# Fitting a nanobody to the RGS domain of rat RGS9

A phenylalanine on a short loop between helices was the landmark of this site on the RGS domain of rat regulator of G-protein signaling 9. Around it lay charged helical surfaces and a longer loop bearing a tryptophan.

Target sequence: RWAFNFSELIRDPKGRQSFQYFLKKEFSGENLGFWEACEDLKYGDQSKVKEKAEEIYKLFLAPGARRWINIDGKTMDITVKGLRHPHRYVLDAAQTHIYMLMKKDSYARYLKSPIYKEMLAK

Starting nanobody: QLQLQESGPGLVKPSETLSLTCTVSGGSSSSGRIKWGWIRQPPGKGLEWIGHIYNGETTIYNPSLENRVTISVDTSKNQFSLKLSSVTAADTAVYYCARREVYYDSYGSILVRGQGTLVTVSS

A model of the two together, with the target as the first chain:
């Protein structure tokens, strides 16, 4: 199930929890954290979009951010420009980049990890 | 190529501070982003993330340990360290240092881990 589709893994609350535990051991927990924050921005309380976008910027994107995410310069430029007028989809390009980073790098190692194998065992 | 080696006392008394150093040798310049950190494995248990430092200054620690842990970097010696205060028998584990590098343009990464060093907390 999770071995066939990365999207199914991270959209399942138990899957996200297991994957986040794995990511922390690789010093990459910020990636899923950012992805989750973007989901909350899109599907959460619309009256708080500006507040949430500012919080996400400070935590993950600003120079010196504590949980700085690794995205390419073009994607960063688009995102920073969009944040001048925040809306709930403003982080979509960055979120897609981080999704692909996790899918193409961390996901394969997760599927081979003891954490995932323990989840499969009865 | 790139090698990480843990060093420090293998035996620490309860209530004292566990202190380890990771020495980095070999390897080449990198175009990615680098994190330095520590993981441990208590006997018969899974790996536990202790924390890491990003860009030489920003630290993130496991919340269960954050009141007792400090990670620091000495770039002049190619070393980084772990200090864990007020240890108990529960802190007995094999301790590993690790370096993670993520590449922008290939969605790739490298994680290099040291061989590990056993630290026993005992009277």
């Amino acid at each position: 199930r999770w071995a066939f589709n990365f999207s199914e893994l991270i959209r399942d609350p138990k899957g996200r929890q297991s994957f986040q535990y794995f990511l922390k051991k690789e010093f990459s927990g910020e990636n899923l954290g950012f992805w989750e924050a973007c989901e909350d921005l899109k599907y959460g309380d619309q009256s708080k979009v500006k507040e949430k976008a500012e919080e996400i910027y400070k935590l993950f994107l600003a120079p010196g951010a504590r949980r700085w995410i690794n995205i390419d310069g073009k994607t960063m430029d688009i995102t920073v420009k969009g944040l001048r007028h925040p809306h709930r989809y403003v982080l979509d390009a960055a979120q897609t980049h981080i999704y692909m980073l996790m899918k193409k790098d961390s996901y394969a190692r997760y599927l081979k990890s003891p954490i995932y194998k323990e989840m499969l065992a009865k | 190529q790139l090698q990480l080696q843990e060093s420090g006392p293998g035996l620490v008394k309860p209530s004292e501070t566990l202190s380890l150093t990771c020495t980095v040798s070999g390897g080449s310049s990198s175009s990615g982003r680098i994190k330095w950190g520590w993981i441990r494995q208590p006997p018969g248990k899974g790996l536990e993330w202790i924390g890491h430092i990003y860009n030489g200054e920003t630290t993130i620690y496991n919340p269960s340990l954050e009141n007792r842990v400090t990670i620091s970097v000495d770039t002049s010696k190619n070393q980084f360290s772990l200090k864990l205060s007020s240890v108990t028998a529960a802190d007995t584990a094999v301790y590993y240092c690790a370096r993670r590098e993520v590449y922008y343009d290939s969605y790739g990464s490298i994680l290099v881990r040291g061989q590990g060093t056993l630290v026993t907390v005992s009277s």

Every structure and effect on binding described here came from computation, not experiment. Residues are numbered sequentially along each chain, not by an antibody scheme.

At the start, the nanobody surrounded that phenylalanine, target F27, with side chains from its framework and all three binding loops (CDRs). Each round added mutations to the best design so far, called the parent.

## Round 1: Y54→I + Y107→M

Y54 in CDR2 rested on target W68, while Y107 in CDR3 lay across target H97, M100, L101 and K104. The double mutant performed about like the parent in silico and was not kept. I54 lost the tryptophan contact, but M107 still covered most of the helical patch, suggesting that neither ring was essential.

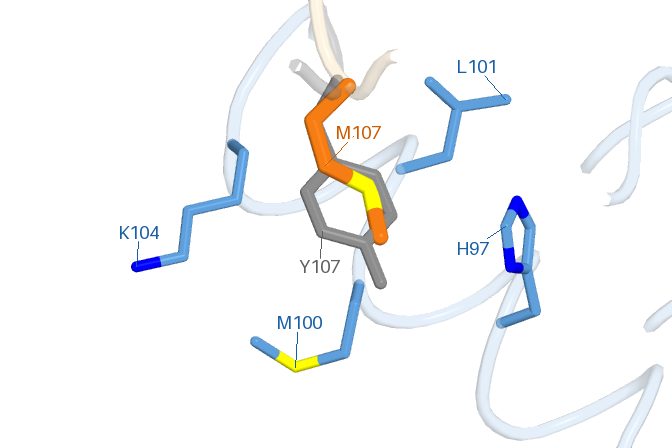
Y107→M beside target H97, M100, L101 and K104, with the old side chain gray, the new one orange and target residues blue. Dashes in these pictures mark polar contacts in a single prediction; only those that persist from model to model count as bonds in the text.

## Round 2: Y107→G

This mutation removed the binder side chain covering the target helix from H97 to K104. Predicted binding hardly changed, and the parent stayed. G107 only grazed the target, while binder L111 gained contact with target F27. Despite its broad footprint, the tyrosine apparently contributed little that could not be made up elsewhere.

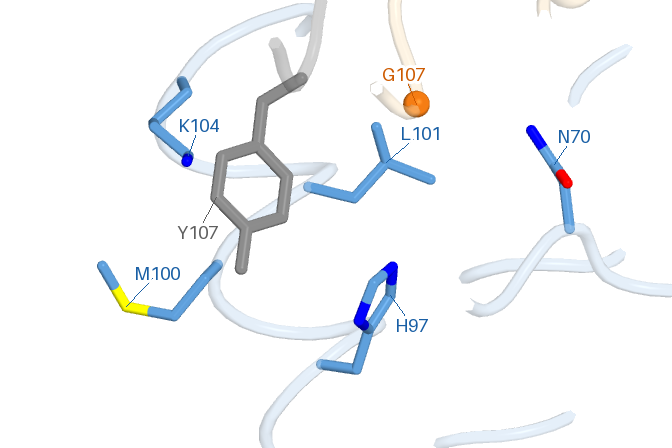
Y107→G with target N70, H97, M100, L101 and K104.

## Round 3: L111→Y

L111 in CDR3 just brushed target E26. The tyrosine variant was predicted to bind slightly more tightly and became the parent. Y111 packed against target E26 and F27 and hydrogen-bonded to the backbone of target K25. Its longer reach and polar tip probably bridged a gap that leucine had left.

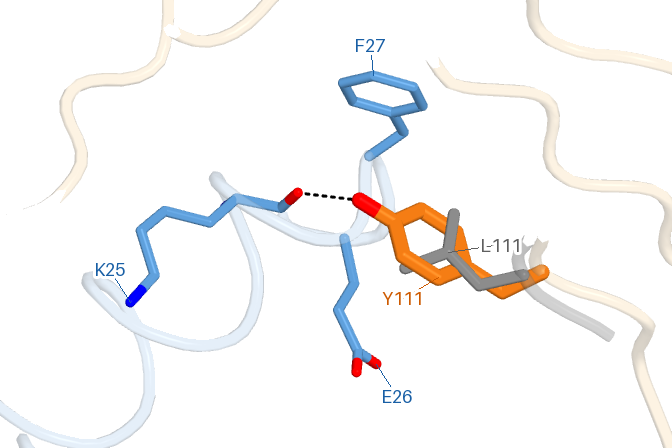
L111→Y with target K25, E26 and F27.

## Round 4: R33→K + K35→F + Y107→G

In CDR1, R33 leaned on target W68, while K35 packed against target F27, hydrogen-bonded to its backbone and formed a salt bridge with target E30. Binder Y107 covered the helical patch.

The calculation strongly disfavored this variant, which was dropped. It could not be placed reliably on the target, so no new contacts could be read. Because Y107→G had been tolerated alone, suspicion fell on the CDR1 mutations.

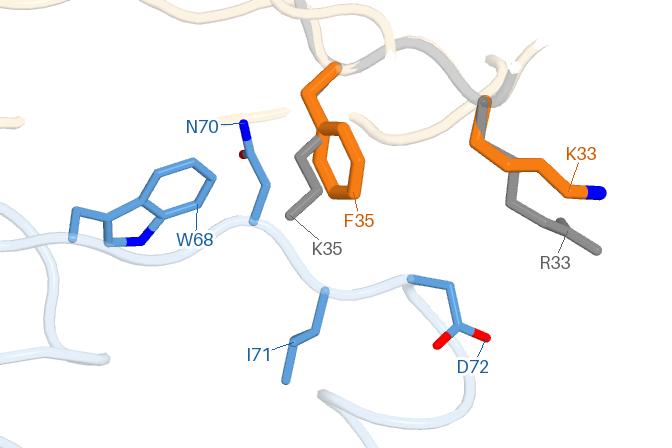
K35→F + R33→K with target W68, N70, I71 and D72, the parent overlaid on the variant's pose.

## Round 5: I60→F + Y104→S + Y107→G

I60 in CDR2 touched target R66. In CDR3, Y104 skimmed target N70 and D72, and Y107 lay on the helix. By the model, the variant was about as likely to bind as the parent, which was retained.

F60 reached target R66 and R67, S104 met target W68, and the backbones of S104 and G107 hydrogen-bonded to target N70. Binder R100 and S109 lost polar contacts with target D105, which may have cancelled those gains.

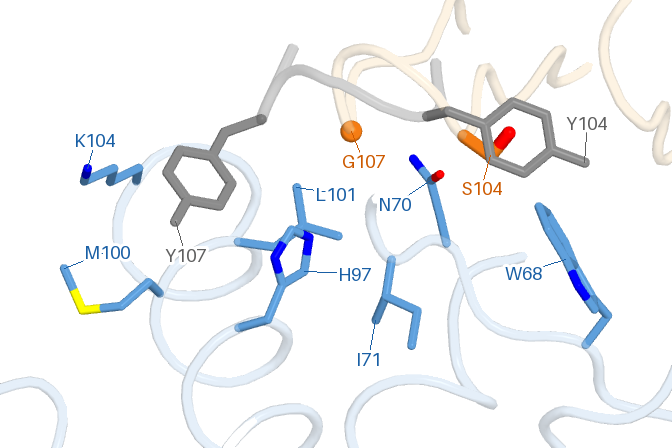
Y107→G + Y104→S with target W68, N70, I71 and the helical residues from H97 to K104.

## Round 6: R33→K + W36→E + T58→I

Binder R33 contacted target W68, W36 in CDR1 scarcely reached target F27, and T58 in CDR2 sat against target R66. The calculation showed no real preference, so the parent stood. K33 preserved the tryptophan contact, E36 stayed marginal, and I58 shifted to target G64. Tolerance of K33 here made K35→F the likelier culprit in round 4.

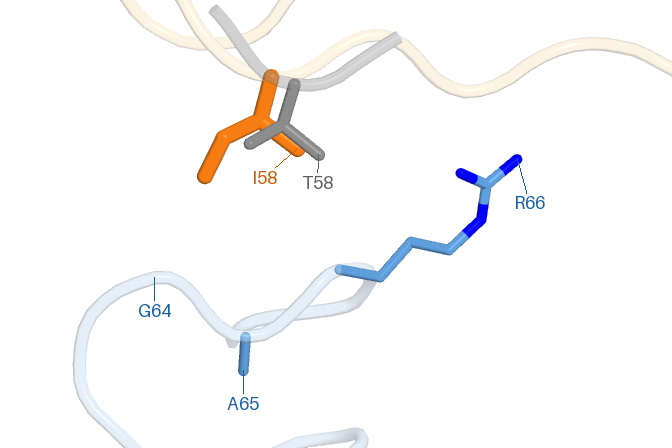
T58→I with target G64, A65 and R66.

## Round 7: K35→N + T58→I

Binder K35 engaged target F27 and E30, and binder T58 touched target R66. This pair was far less likely to bind, by the model, and was discarded. No trustworthy pose emerged. Since T58→I had been tolerated in round 6, the short, polar asparagine at position 35 was the more probable cause.

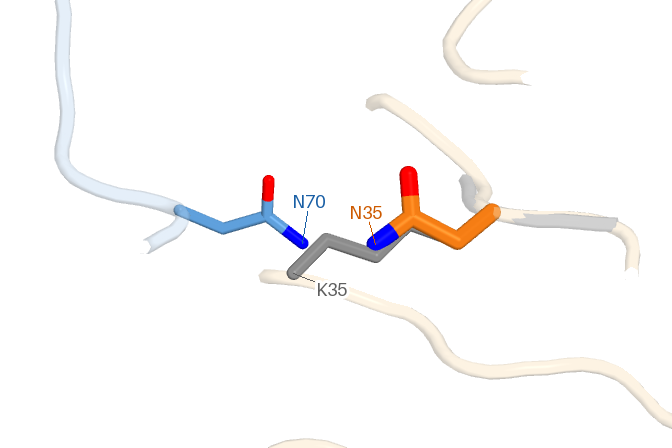
K35→N with target N70, the parent overlaid on the variant's pose.

## Round 8: R100→N

R100 in CDR3 formed salt bridges with target E26 and D105, hydrogen-bonded to the E26 backbone and touched target F27, though it sat near the positive target R109. The mutant was predicted to bind more weakly and was set aside.

N100 kept only the backbone hydrogen bond, and binder Y111 slipped off target F27. Asparagine probably offered too little here, having neither a charge for the acidic residues nor much nonpolar surface for the ring.

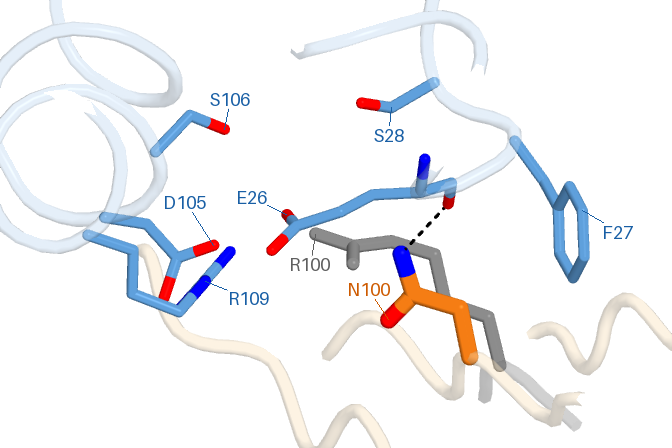
R100→N with target E26, F27, S28, D105 and R109.

## Round 9: V102→I + Y104→G

In CDR3, V102 rested on target N70, and Y104 lightly touched target N70 and D72. The pair underperformed in silico and was not carried forward. I102 kept the packing and G104 added a backbone hydrogen bond to target N70, but binder Y54 lost target W68. Glycine may have made the loop too flexible, although neither mutation was tested alone.

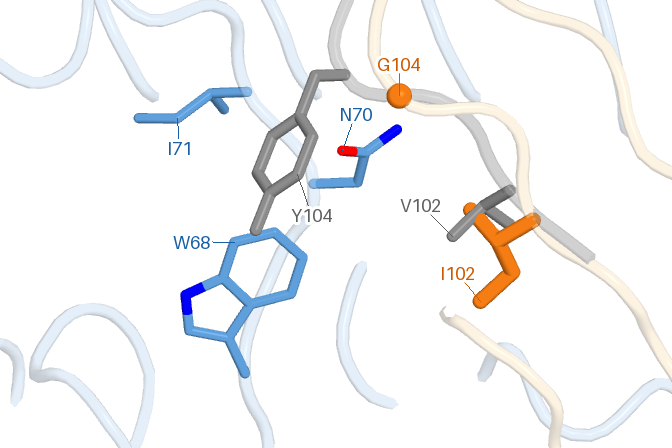
V102→I + Y104→G with target W68, N70 and I71.

## Round 10: V102→Y

Binder V102, against target N70, gave way to a much larger side chain. Computed binding stayed about level, leaving the parent in place. Y102 packed against target N70 and L101 and hydrogen-bonded to target N31, while binder Y103 lost its backbone bond to target N70. There seemed to be room for a ring, but no net benefit.

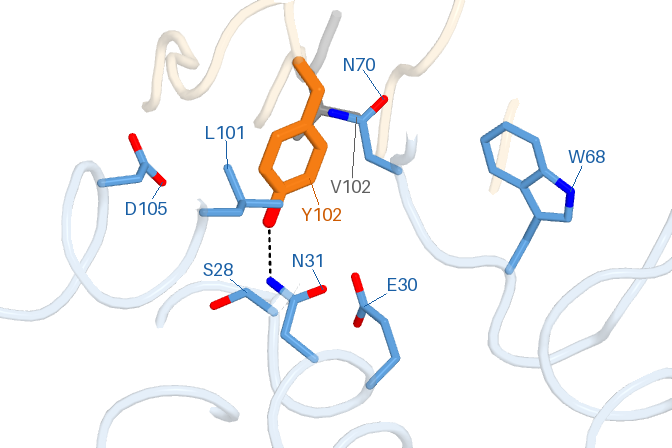
V102→Y with target E30, N31, W68, N70 and L101.

## Round 11: K35→M + G108→R

Binder K35 held target F27 and E30, while G108 in CDR3 made only glancing contact with target D105. The variant roughly matched the parent in silico and was not adopted.

M35 still packed against target F27, binder H52 and Y54 picked up hydrogen bonds to target E30, and R108 remained peripheral. Set beside the phenylalanine and asparagine variants, this suggested that a long, flexible side chain mattered more than charge at position 35.

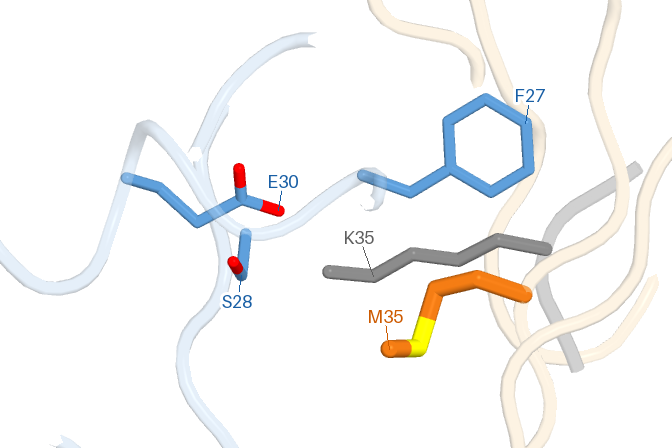
K35→M with target F27, S28 and E30.

## Round 12: R33→Y + T58→I

Binder R33 and T58 lay against target W68 and R66, respectively. The calculation neither favored nor disfavored the pair, and the parent remained. Y33 spanned target W68 and N70, and I58 spanned target G64 and R66. The added packing may have been offset as binder Y54 left target W68 and binder R100 left target F27.

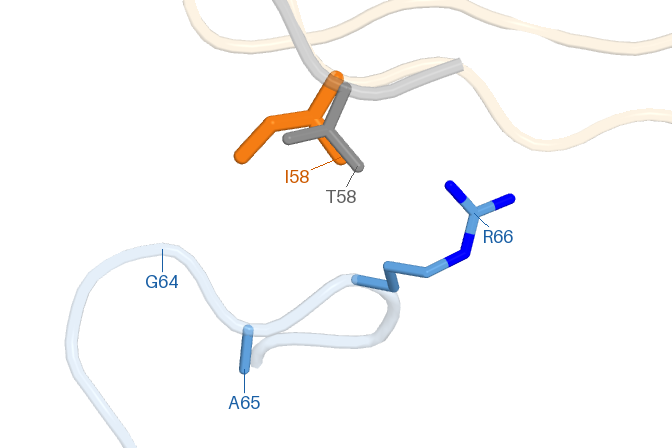
T58→I beside target loop residues G64, A65 and R66.

## Round 13: Y54→L

Binder Y54 packed against target W68. With leucine there, predicted affinity was essentially unchanged, so the tyrosine stayed. L54 hardly reached the tryptophan, while binder Y104 gained contacts with target D72 and G73. As in round 1, the contact between the rings appeared dispensable.

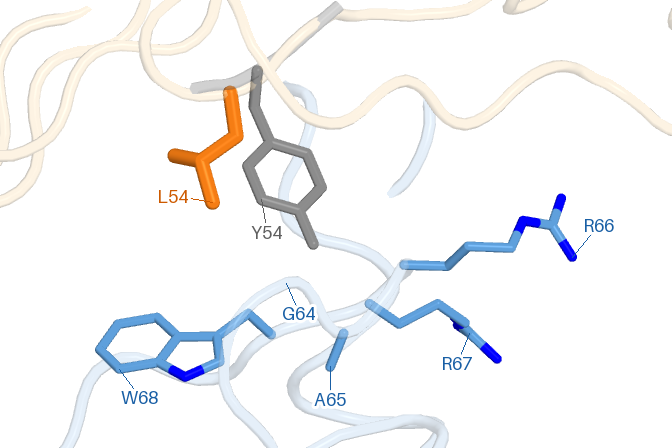
Y54→L with target G64, A65, R66, R67 and W68.

## Round 14: T58→R + Y104→P + G108→R

Binder T58 touched target R66, Y104 skimmed target N70 and D72, and G108 grazed target D105. The triple mutant was predicted to bind far more tightly and became the parent.

R58 packed against target G64 and hydrogen-bonded to the backbone of target A65. P104 settled onto target N70, I71 and D72, with a backbone hydrogen bond to target H97. R108 made little contact, but binder R33, Y54 and S109 gained hydrogen bonds.

Proline may have stiffened CDR3 in a useful shape, while arginine had the length to reach the target loop's backbone. No mutation could be credited alone, though G108→R had brought no evident gain in round 11.

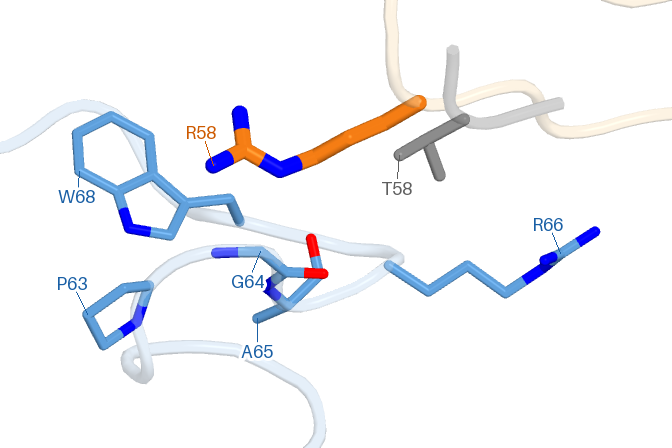
T58→R with target P63, G64, A65, R66 and W68.

## Round 15: I60→D + R100→L

Binder I60 lay against target R66 and R67. Binder R100 still formed salt bridges with target E26 and D105, close to target R109. The pair outperformed the parent in silico and was kept.

D60 formed a salt bridge with target R66, whereas L100 only brushed target E26, F27 and S28. The new charge pair plausibly helped. Relief of repulsion from target R109 could not be the whole explanation, since asparagine had also removed that charge. Leucine may have suited the neighborhood of target F27 better, or D60 may have outweighed a loss at position 100.

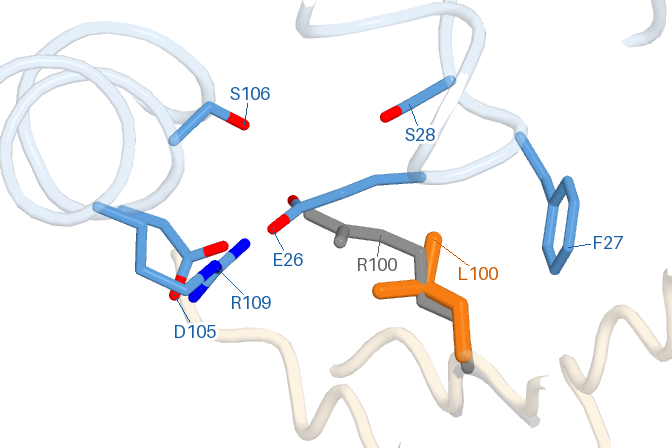
R100→L with target E26, F27, S28, D105 and R109.

## The final design

The best design carried T58→R + I60→D + R100→L + Y104→P + G108→R + L111→Y. It was predicted to bind far more tightly than the start, with a confidently modelled interface.

Final sequence: QLQLQESGPGLVKPSETLSLTCTVSGGSSSSGRIKWGWIRQPPGKGLEWIGHIYNGERTDYNPSLENRVTISVDTSKNQFSLKLSSVTAADTAVYYCARLEVYPDSYRSIYVRGQGTLVTVSS

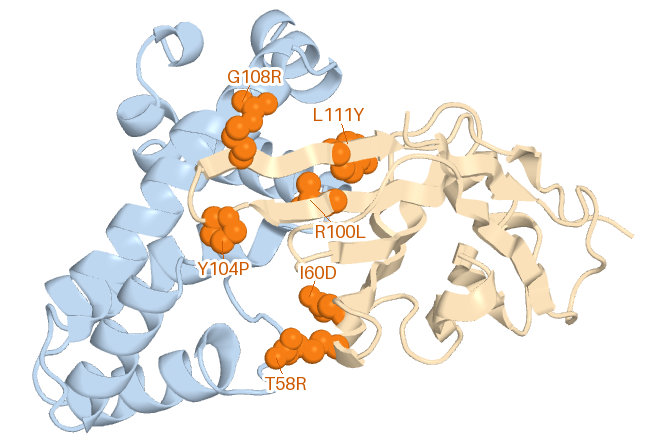
The final complex, with the target pale blue, the binder pale orange and side chains that differ from the start as orange spheres.

## What this target wants from a binder

The predictions favored enclosing target F27 with binder K35, W49, H52 and A98, with a tyrosine at 111 reaching the nearby target backbone. Binder position 35 appeared to need a long, flexible side chain such as lysine or methionine.

Along the target's longer loop, they favored arginine at binder position 58 for backbone hydrogen bonding, aspartate at 60 opposite target R66, and proline at 104 against target N70 and I71, each seen only alongside other mutations. Binder positions 33, 54 and 107 tolerated varied side chains, and extra packing alone often brought no predicted gain.

The calculations argued against asparagine at binder position 100 and, from combined mutations only, against phenylalanine or asparagine at 35 and the pairing of isoleucine at 102 with glycine at 104.